# Side-chain swaps in a minibinder against a CPCC domain protein

The target was a cysteine-rich CPCC domain-containing protein from Bacteroidota; the sequence used may represent a single domain.

Target sequence: MKEPKEHIDNIKVRRDFFQKNFDLKIGLQRTDVNSAEVLKNSCPVCGYLTLDERNAFDICGICFWEDDGIDDFEENEESGPNHMTLKEGRLIFQEAKSKLLNTKFNDNNLIEKLKNSFIKLDNFINQNNSTNEIIKLQNEILDLLTKNKVYGIEKLFSK

Starting minibinder, 63 residues: MRRRRRKPGGDSPQEVLKYLLENDIDGEEFAKLFVLISFAWANADEDPEAEAEADAFDEEVLQ

The two are predicted to dock like this:
């Protein structure tokens, strides 16, 4: 059985990094919208900076968690939109990410590029690298997952 | 960008991921579905250009 604290430690590193470097509010419910100069909020499941506003039912573009404001102190409470607890959501994403990173997909540059971007991003965060480079890498991942203009999608179904 | 609002009562993308993991979907197929879930949920209501591309892709693939 995988150790949940390794995943929590990884997410904690990302959340601590983003809070320190972008003055983000983590684990708080907010009704106000951040100004244009304020960065997004860290997702409670994956830790990446993907949510426009906490407790607004934004769907994380990286781990797909629909944020109803649940965070660390309510980890074992079921999230209505996700039909699982935050603890479960964290484990599911960790397993999904691990499965993605361990998969070889010979004919689709999109998947390999996504895997490499995740690896590089996590390394930069763990090494406390430049915030500009970290944000750039995260935006590349979001673009790969959401915009697909260079996609990706027809190649996913061709071999 | 991605959806700003959720619809109550529908299946969540997280539930889809949970299902795929519980059923030991092949890693290659899992990676394809992971990206497809991202595309389907993140773009359909927020970006008409991405929605049009997704519709065209689905039509191409489903034929």
């Amino acid at each position: 059985m995988k150790e949940p604290k390794e995943h929590i430690d990884n997410i904690k590193v990302r959340r601590d990094f983003f809070q320190k470097n972008f003055d983000l509010k983590i684990g708080l419910q907010r009704t106000d919208v951040n100004s244009a100069e304020v960065l997004k909020n860290s997702c409670p499941v994956c830790g990446y900076l993907t949510l426009d506003e906490r407790n607004a039912f934004d769907i994380c573009g990286i781990c797909f968690w629909e944020d109803d404001g649940i965070d660390d102190f309510e980890e074992n409470e079921e999230s209505g939109p996700n039909h699982m607890t935050l603890k479960e959501g964290r484990l599911i994403f960790q397993e999904a990410k691990s499965k993605l990173l361990n998969t070889k997909f010979n004919d689709n540059n999109l998947i390999e590029k996504l895997k490499n971007s995740f690896i590089k991003l996590d390394n930069f965060i763990n090494q406390n690298n430049s915030t500009n480079e970290i944000i750039k890498l995260q935006n590349e991942i979001l673009d790969l997952l959401t915009k697909n203009k260079v996609y990706g999608i027809e190649k996913l179904f061709s071999k | 960008m991605r959806r700003r609002r959720r619809k109550p009562g529908g299946d969540s993308p997280q539930e889809v991921l949970k299902y795929l993991l519980e059923n030991d979907i092949d890693g290659e197929e899992f990676a394809k579905l992971f990206v497809l879930i991202s595309f389907a949920w993140a773009n359909a209501d927020e970006d008409p250009e991405a929605e049009a591309e997704a519709d065209a892709f689905d039509e191409e693939v489903l034929q």

The target's site combined hydrophobic residues, including Ile59, Phe64, Ile92 and Leu145, with charged ones such as Glu66 and Lys99. The starting binder met it mainly through its first two helices. Every structure and binding outcome described here was computed rather than measured.

Each design was made from the best one so far, called the reference, and compared with it. Swaps were carried forward only when a design became the new reference.

## 1. L21Y

The binder received the swap L21Y, and the predicted outcome was a decline in binding. Leu21, in helix 1, had rested against the target's Ile92, Glu95, Ala96 and Lys99. Tyrosine may have been too bulky there, but it could not be placed reliably, so this explanation remained tentative. The starting design stayed the reference.

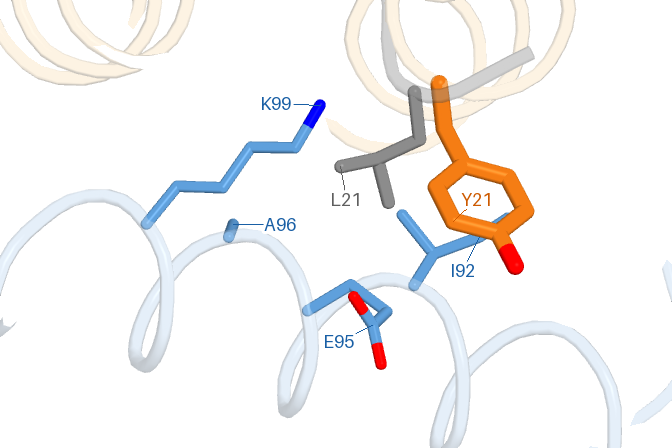
L21Y beside target Ile92, Glu95, Ala96 and Lys99, with the old side chain gray, the new one orange and target residues blue. Only one of the repeated predictions is pictured each time, with dashes for its possible hydrogen bonds; the discussion ignores those that don't recur across predictions.

## 2. Q14I

With Q14I, predicted affinity improved over the reference. Gln14, in helix 1, had hydrogen-bonded to the backbone of target Cys63 and touched Trp65 and Met84. Isoleucine kept that packing, extended it to target Phe64, Asn82 and Gly89, and formed a backbone-to-backbone hydrogen bond with Phe64. A branched hydrocarbon probably suited this largely nonpolar patch better than an amide. This design became the reference.

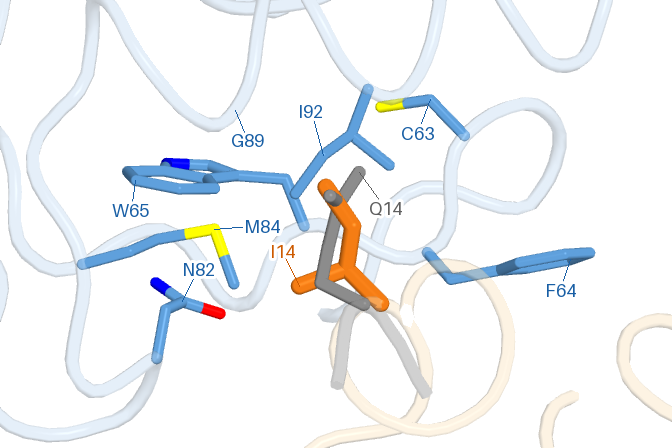
Q14I among target Cys63, Phe64, Trp65, Asn82, Met84 and Gly89.

## 3. R6E+A31I+I37V

In the variant R6E+A31I+I37V, computed affinity decreased relative to the reference. Loop position 6 had no stable contact in either model. In helix 2, Ile31 kept alanine's contact with target Ile111 but exchanged Phe105 for Leu100 and Thr103, while Val37 still met target Phe64. Binder Ser38 lost its hydrogen bond to the backbone of target Leu145. Extra bulk at position 31 may have shifted the helix, although this design could not separate the swaps.

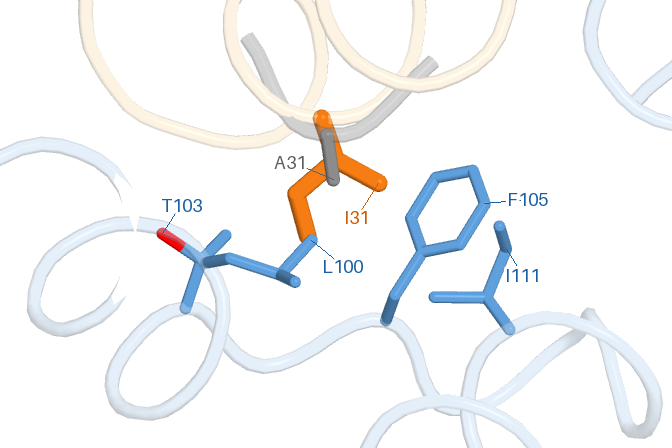
A31I with target Leu100, Thr103, Phe105 and Ile111.

## 4. F39W

Under F39W, the modelled interface became stronger. Phe39, in helix 2, had shared a main-chain hydrogen bond with target Leu145. Tryptophan preserved it and also lay against target Asn148 and Lys149, while binder Lys32 gained contacts with target Phe105, Val150 and Ile153. The broader ring plausibly helped by covering more of the target loop. F39W was carried forward.

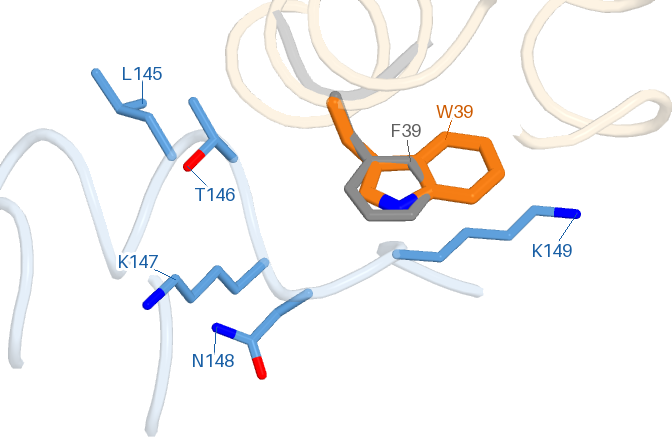
F39W alongside the target stretch from Leu145 to Lys149.

## 5. N43L

Against this target, N43L made for a worse predicted binder. Asn43, in helix 2, had hydrogen-bonded to the backbone of target Thr146. Leucine, similar in size but nonpolar, found no lasting partner. Contacts also shifted elsewhere, with binder Lys32 leaving target Val150 and Ile153, but the missing hydrogen bond was the simplest explanation. Asn43 was kept.

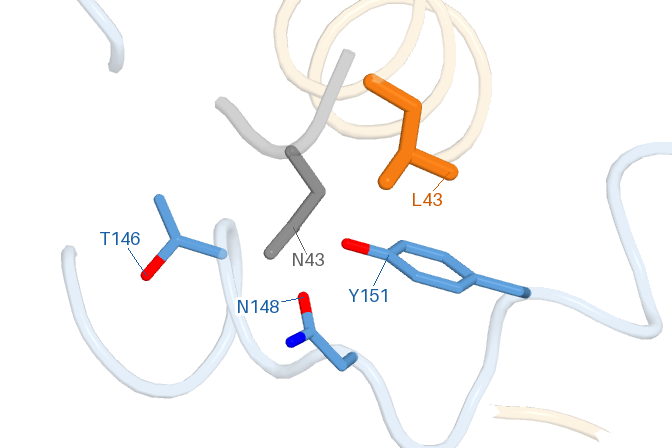
N43L near target Thr146, Asn148 and Tyr151.

## 6. R5H

The R5H variant was about level with the reference in predicted binding. Arg5, in the N-terminal loop, had only grazed target Ile59, and histidine made no persistent contact. There was apparently little to lose here in this reference, and the swap was not kept.

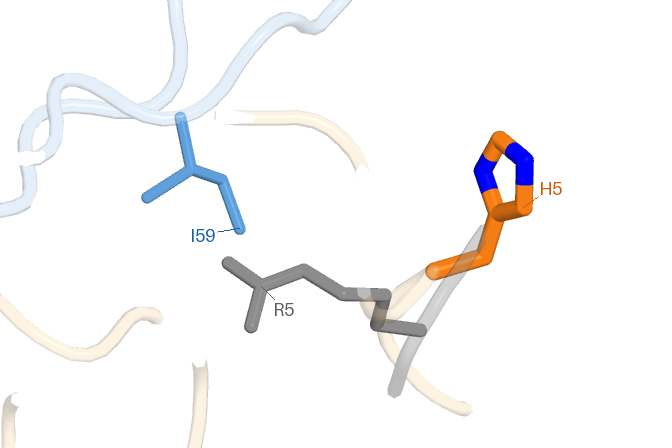
R5H near target Ile59.

## 7. R6S

The swap R6S was made, and the computed outcome was an improvement. In the current reference, loop residue Arg6 formed a salt bridge with target Glu66. Serine instead hydrogen-bonded to Glu66 through both its hydroxyl and its backbone, and binder Arg3 settled onto target Ile59 and Gly61. The shorter side chain may have let the loop approach more closely. This design became the reference.

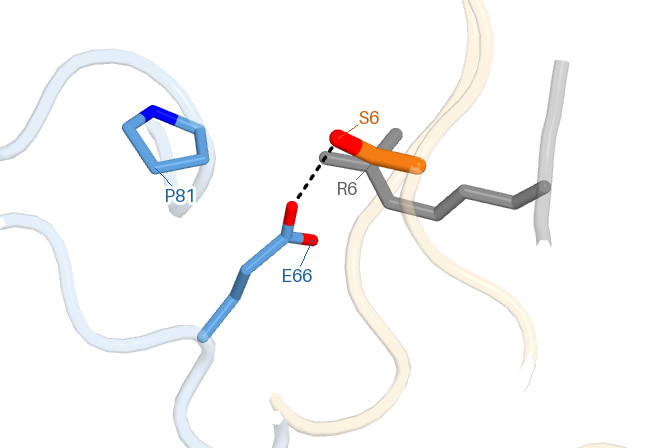
R6S with target Glu66 and Pro81.

## 8. P13I

With P13I, predicted affinity diminished versus the reference. Both residues, early in helix 1, touched target Ile59 and Phe64. The losses lay in the preceding loop: binder Arg3 left target Ile59 and Gly61, and binder Ser6 lost its backbone hydrogen bond to target Glu66. Proline restricts backbone rotation and may have helped orient that loop. Pro13 stayed.

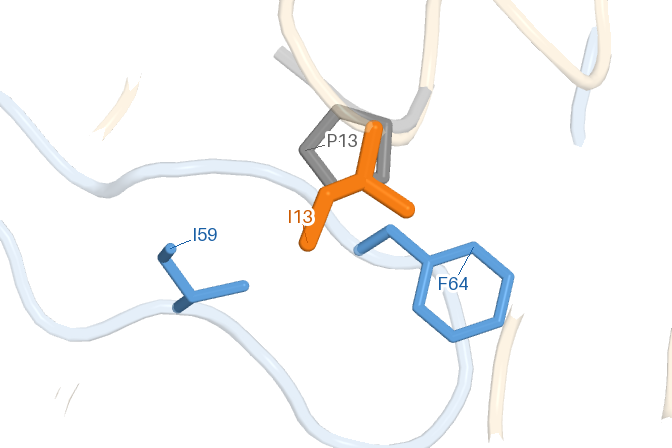
P13I against target Ile59 and Phe64.

## 9. A31G+L36N+S38A

For A31G+L36N+S38A, modelled affinity roughly matched the reference. All three swaps lay in helix 2. Gly31 only brushed target Phe105 and Ile111, where alanine had packed. Asn36 traded leucine's contact with target Ile153 for packing against Tyr151 and a hydrogen bond to its backbone. Ala38 stayed against target Phe64 and Leu145 but lacked serine's hydrogen bond to the latter. Gains and losses may have cancelled, and the reference was unchanged.

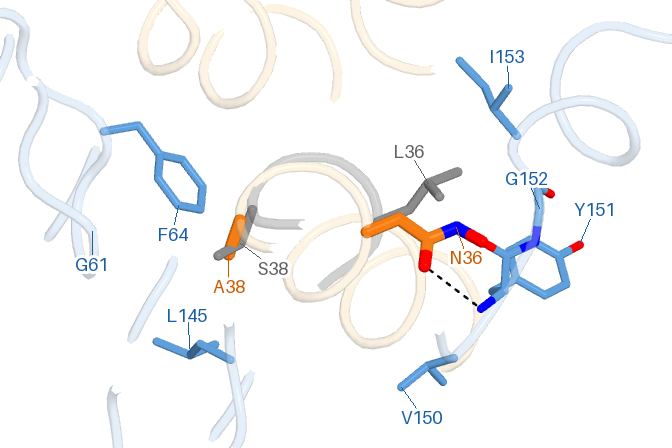
S38A and L36N with target Phe64, Leu145, Tyr151 and Ile153.

## 10. R3W+D11P+S38A

Under R3W+D11P+S38A, the interface was predicted to become stronger. In the loop, Trp3 retained arginine's contacts with target Ile59 and Gly61 and also reached Phe64 and Thr146. Position 11 held no stable contact before or after, though proline could have stiffened the loop. Ala38 again kept its packing without the hydrogen bond, and binder Val35 gained contact with target Leu145. Aromatic coverage of a hydrophobic patch was a plausible contribution, but no single swap could be credited. All three were carried forward.

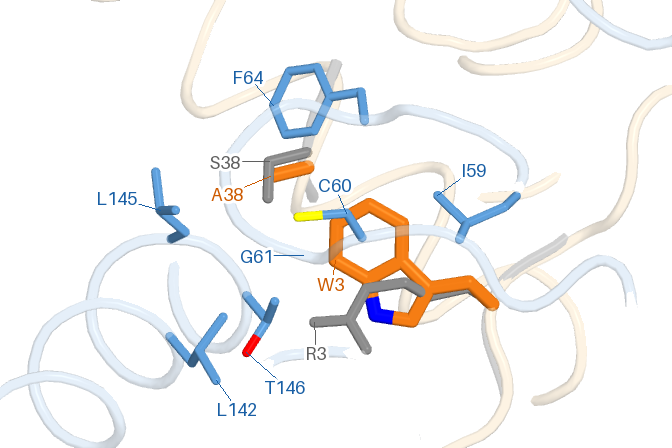
R3W and S38A with target Ile59, Gly61, Phe64, Leu145 and Thr146.

## 11. I37V

I37V made for an essentially unchanged binder in the predictions. Both side chains reached from helix 2 to target Phe64, so isoleucine's extra carbon seemed dispensable. This suggested that the decline in design 3 involved its other swaps, although the reference had since changed. Ile37 remained.

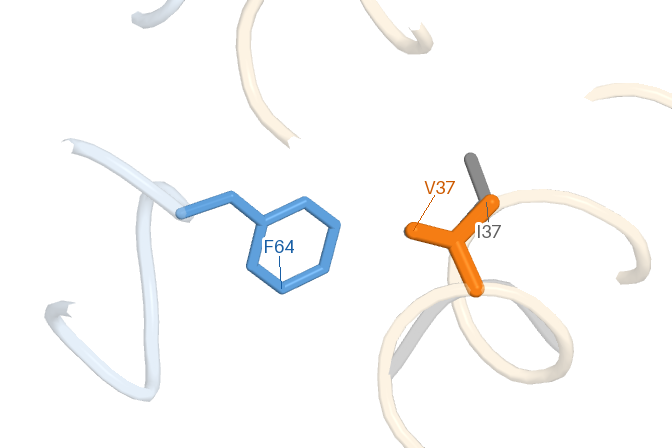
I37V beside target Phe64.

## 12. L21D

The L21D variant was predicted to bind about as well as the reference. Aspartate gave up leucine's packing against target Ile92, Glu95 and Ala96. It formed a salt bridge with target Lys99 but also sat near the like-charged Glu95. The new attraction may have offset those costs. Taken with L21Y, this suggested that size mattered more than hydrophobicity at this helix 1 position. Leu21 was retained.

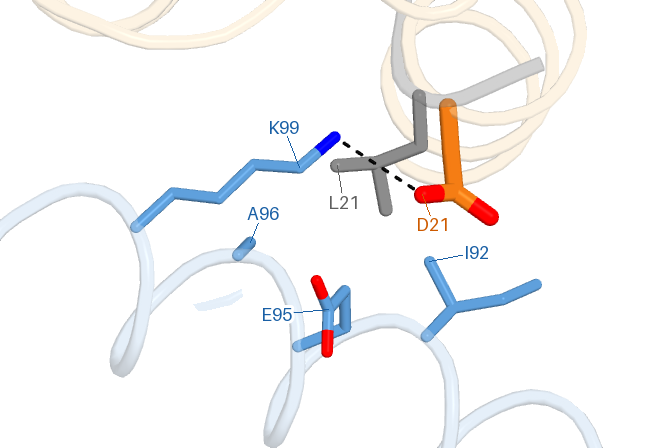
L21D with target Ile92, Glu95, Ala96 and Lys99.

## 13. L33W

The binder received L33W, with no appreciable change in computed binding. Leu33, in helix 2, had touched target Leu156, whereas tryptophan lay against Ile153 and Phe157. Helix 1 gained some packing, but binder Gly27 lost its backbone hydrogen bond to target Thr103. The larger ring seemed to exchange contacts without net benefit and was not adopted.

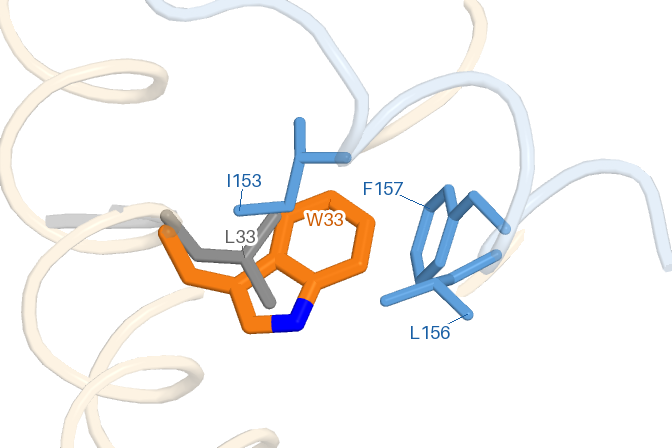
L33W among target Ile153, Leu156 and Phe157.

## 14. S6G+L17K+A56E

With S6G+L17K+A56E, predicted affinity fell far below that of the reference. In the loop, Gly6 lost serine's hydrogen bonds to target Glu66, binder Arg5 left target Phe57 and Asp58, and binder Ser12 lost its hydrogen bond to target Asn82. In helix 1, Lys17 kept leucine's contact with target Phe64 and hydrogen-bonded to the backbone of Ile62, but brought a charge onto a hydrophobic surface. Position 56, in helix 3, still touched target Phe157. A looser loop and a partly buried charge were both possible causes. The reference stood.

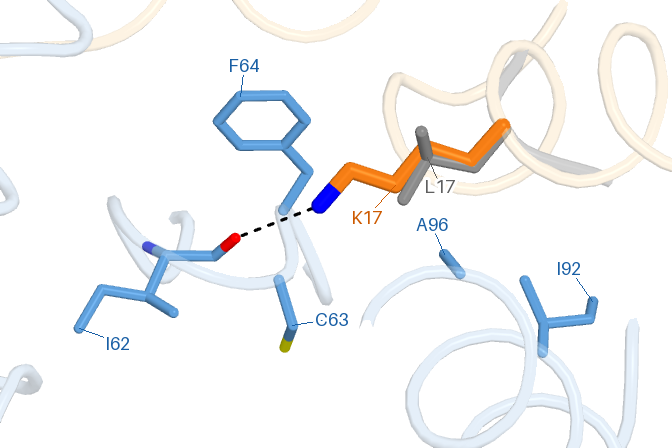
L17K with target Ile62, Cys63, Phe64, Ile92 and Ala96.

## 15. E53Q

For E53Q, computed affinity was close to that of the reference. Glu53, in helix 3, had formed a salt bridge with target Lys149, while neutral glutamine had no consistent partner. Exposed salt bridges often contribute little, and a new one between binder Arg2 and target Asp58 may also have compensated. Glu53 stayed.

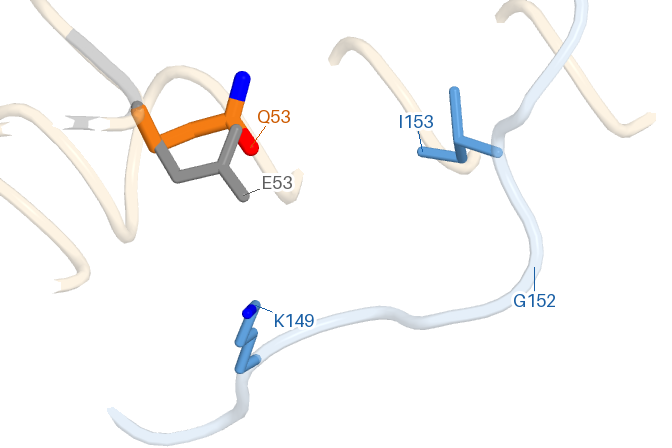
E53Q near target Lys149, Gly152 and Ile153.

## 16. S6H+E15Y+W39T

Under S6H+E15Y+W39T, the modelled interface became neither clearly stronger nor weaker. Loop residue His6 preserved the hydrogen bonds to target Glu66 and also touched Pro81. In helix 1, Tyr15 lost glutamate's hydrogen bond to target His83 and lay against His83 and Met84. In helix 2, Thr39 exchanged target Asn148 and Lys149 for Tyr151, kept the main-chain bond to Leu145, and bonded to that backbone through its hydroxyl too. Polar contacts may have made up for the lost ring, though the swaps were not tested separately. None was kept.

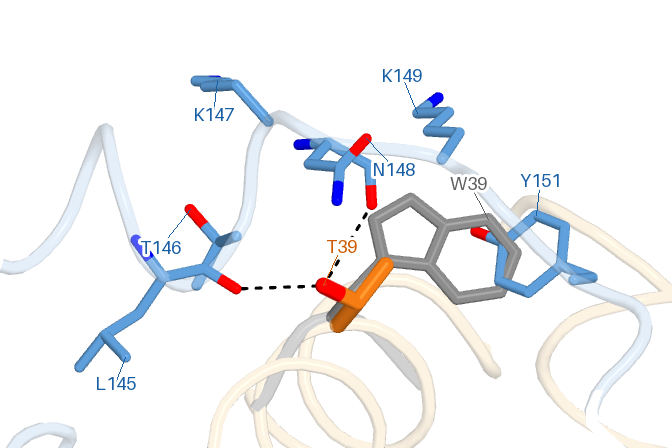
W39T with target Leu145, Asn148, Lys149 and Tyr151.

## The best design

Design 10 was the best overall. It carried R3W+R6S+D11P+Q14I+S38A+F39W and was predicted to bind far better than the start, with a confidently modelled interface.

Final sequence: MRWRRSKPGGPSPIEVLKYLLENDIDGEEFAKLFVLIAWAWANADEDPEAEAEADAFDEEVLQ

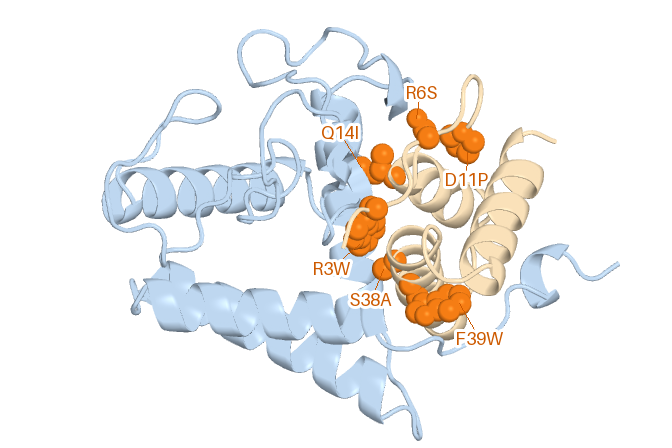
The final complex, with the target pale blue, the binder pale orange and the side chains that differ from the start as orange spheres.

## What this target wants from a binder

The predictions favored hydrophobic coverage of target Phe64 and Leu145, supplied by binder Pro13, Ile14, Leu17, Phe34, Val35, Ile37 and Ala38. Single swaps supported a branched nonpolar residue at binder position 14, proline at 13, and tryptophan over phenylalanine at 39. Valine was tolerated at 37, as was threonine at 39 within a combination. Trp3, Pro11 and Ala38 were favored only as a group.

They also favored well-placed hydrogen bonds, from binder Ser6 to target Glu66 and from binder Asn43 to the backbone of target Thr146. Salt bridges appeared less important: serine outperformed arginine at binder position 6, and the charge at 53 was dispensable.

On the binder, the predictions argued against tyrosine at 21, isoleucine at 13 and leucine at 43. Bulk at 31, glycine or glutamate at 6, and lysine at 17 also deserved caution, although each was tested only alongside other swaps.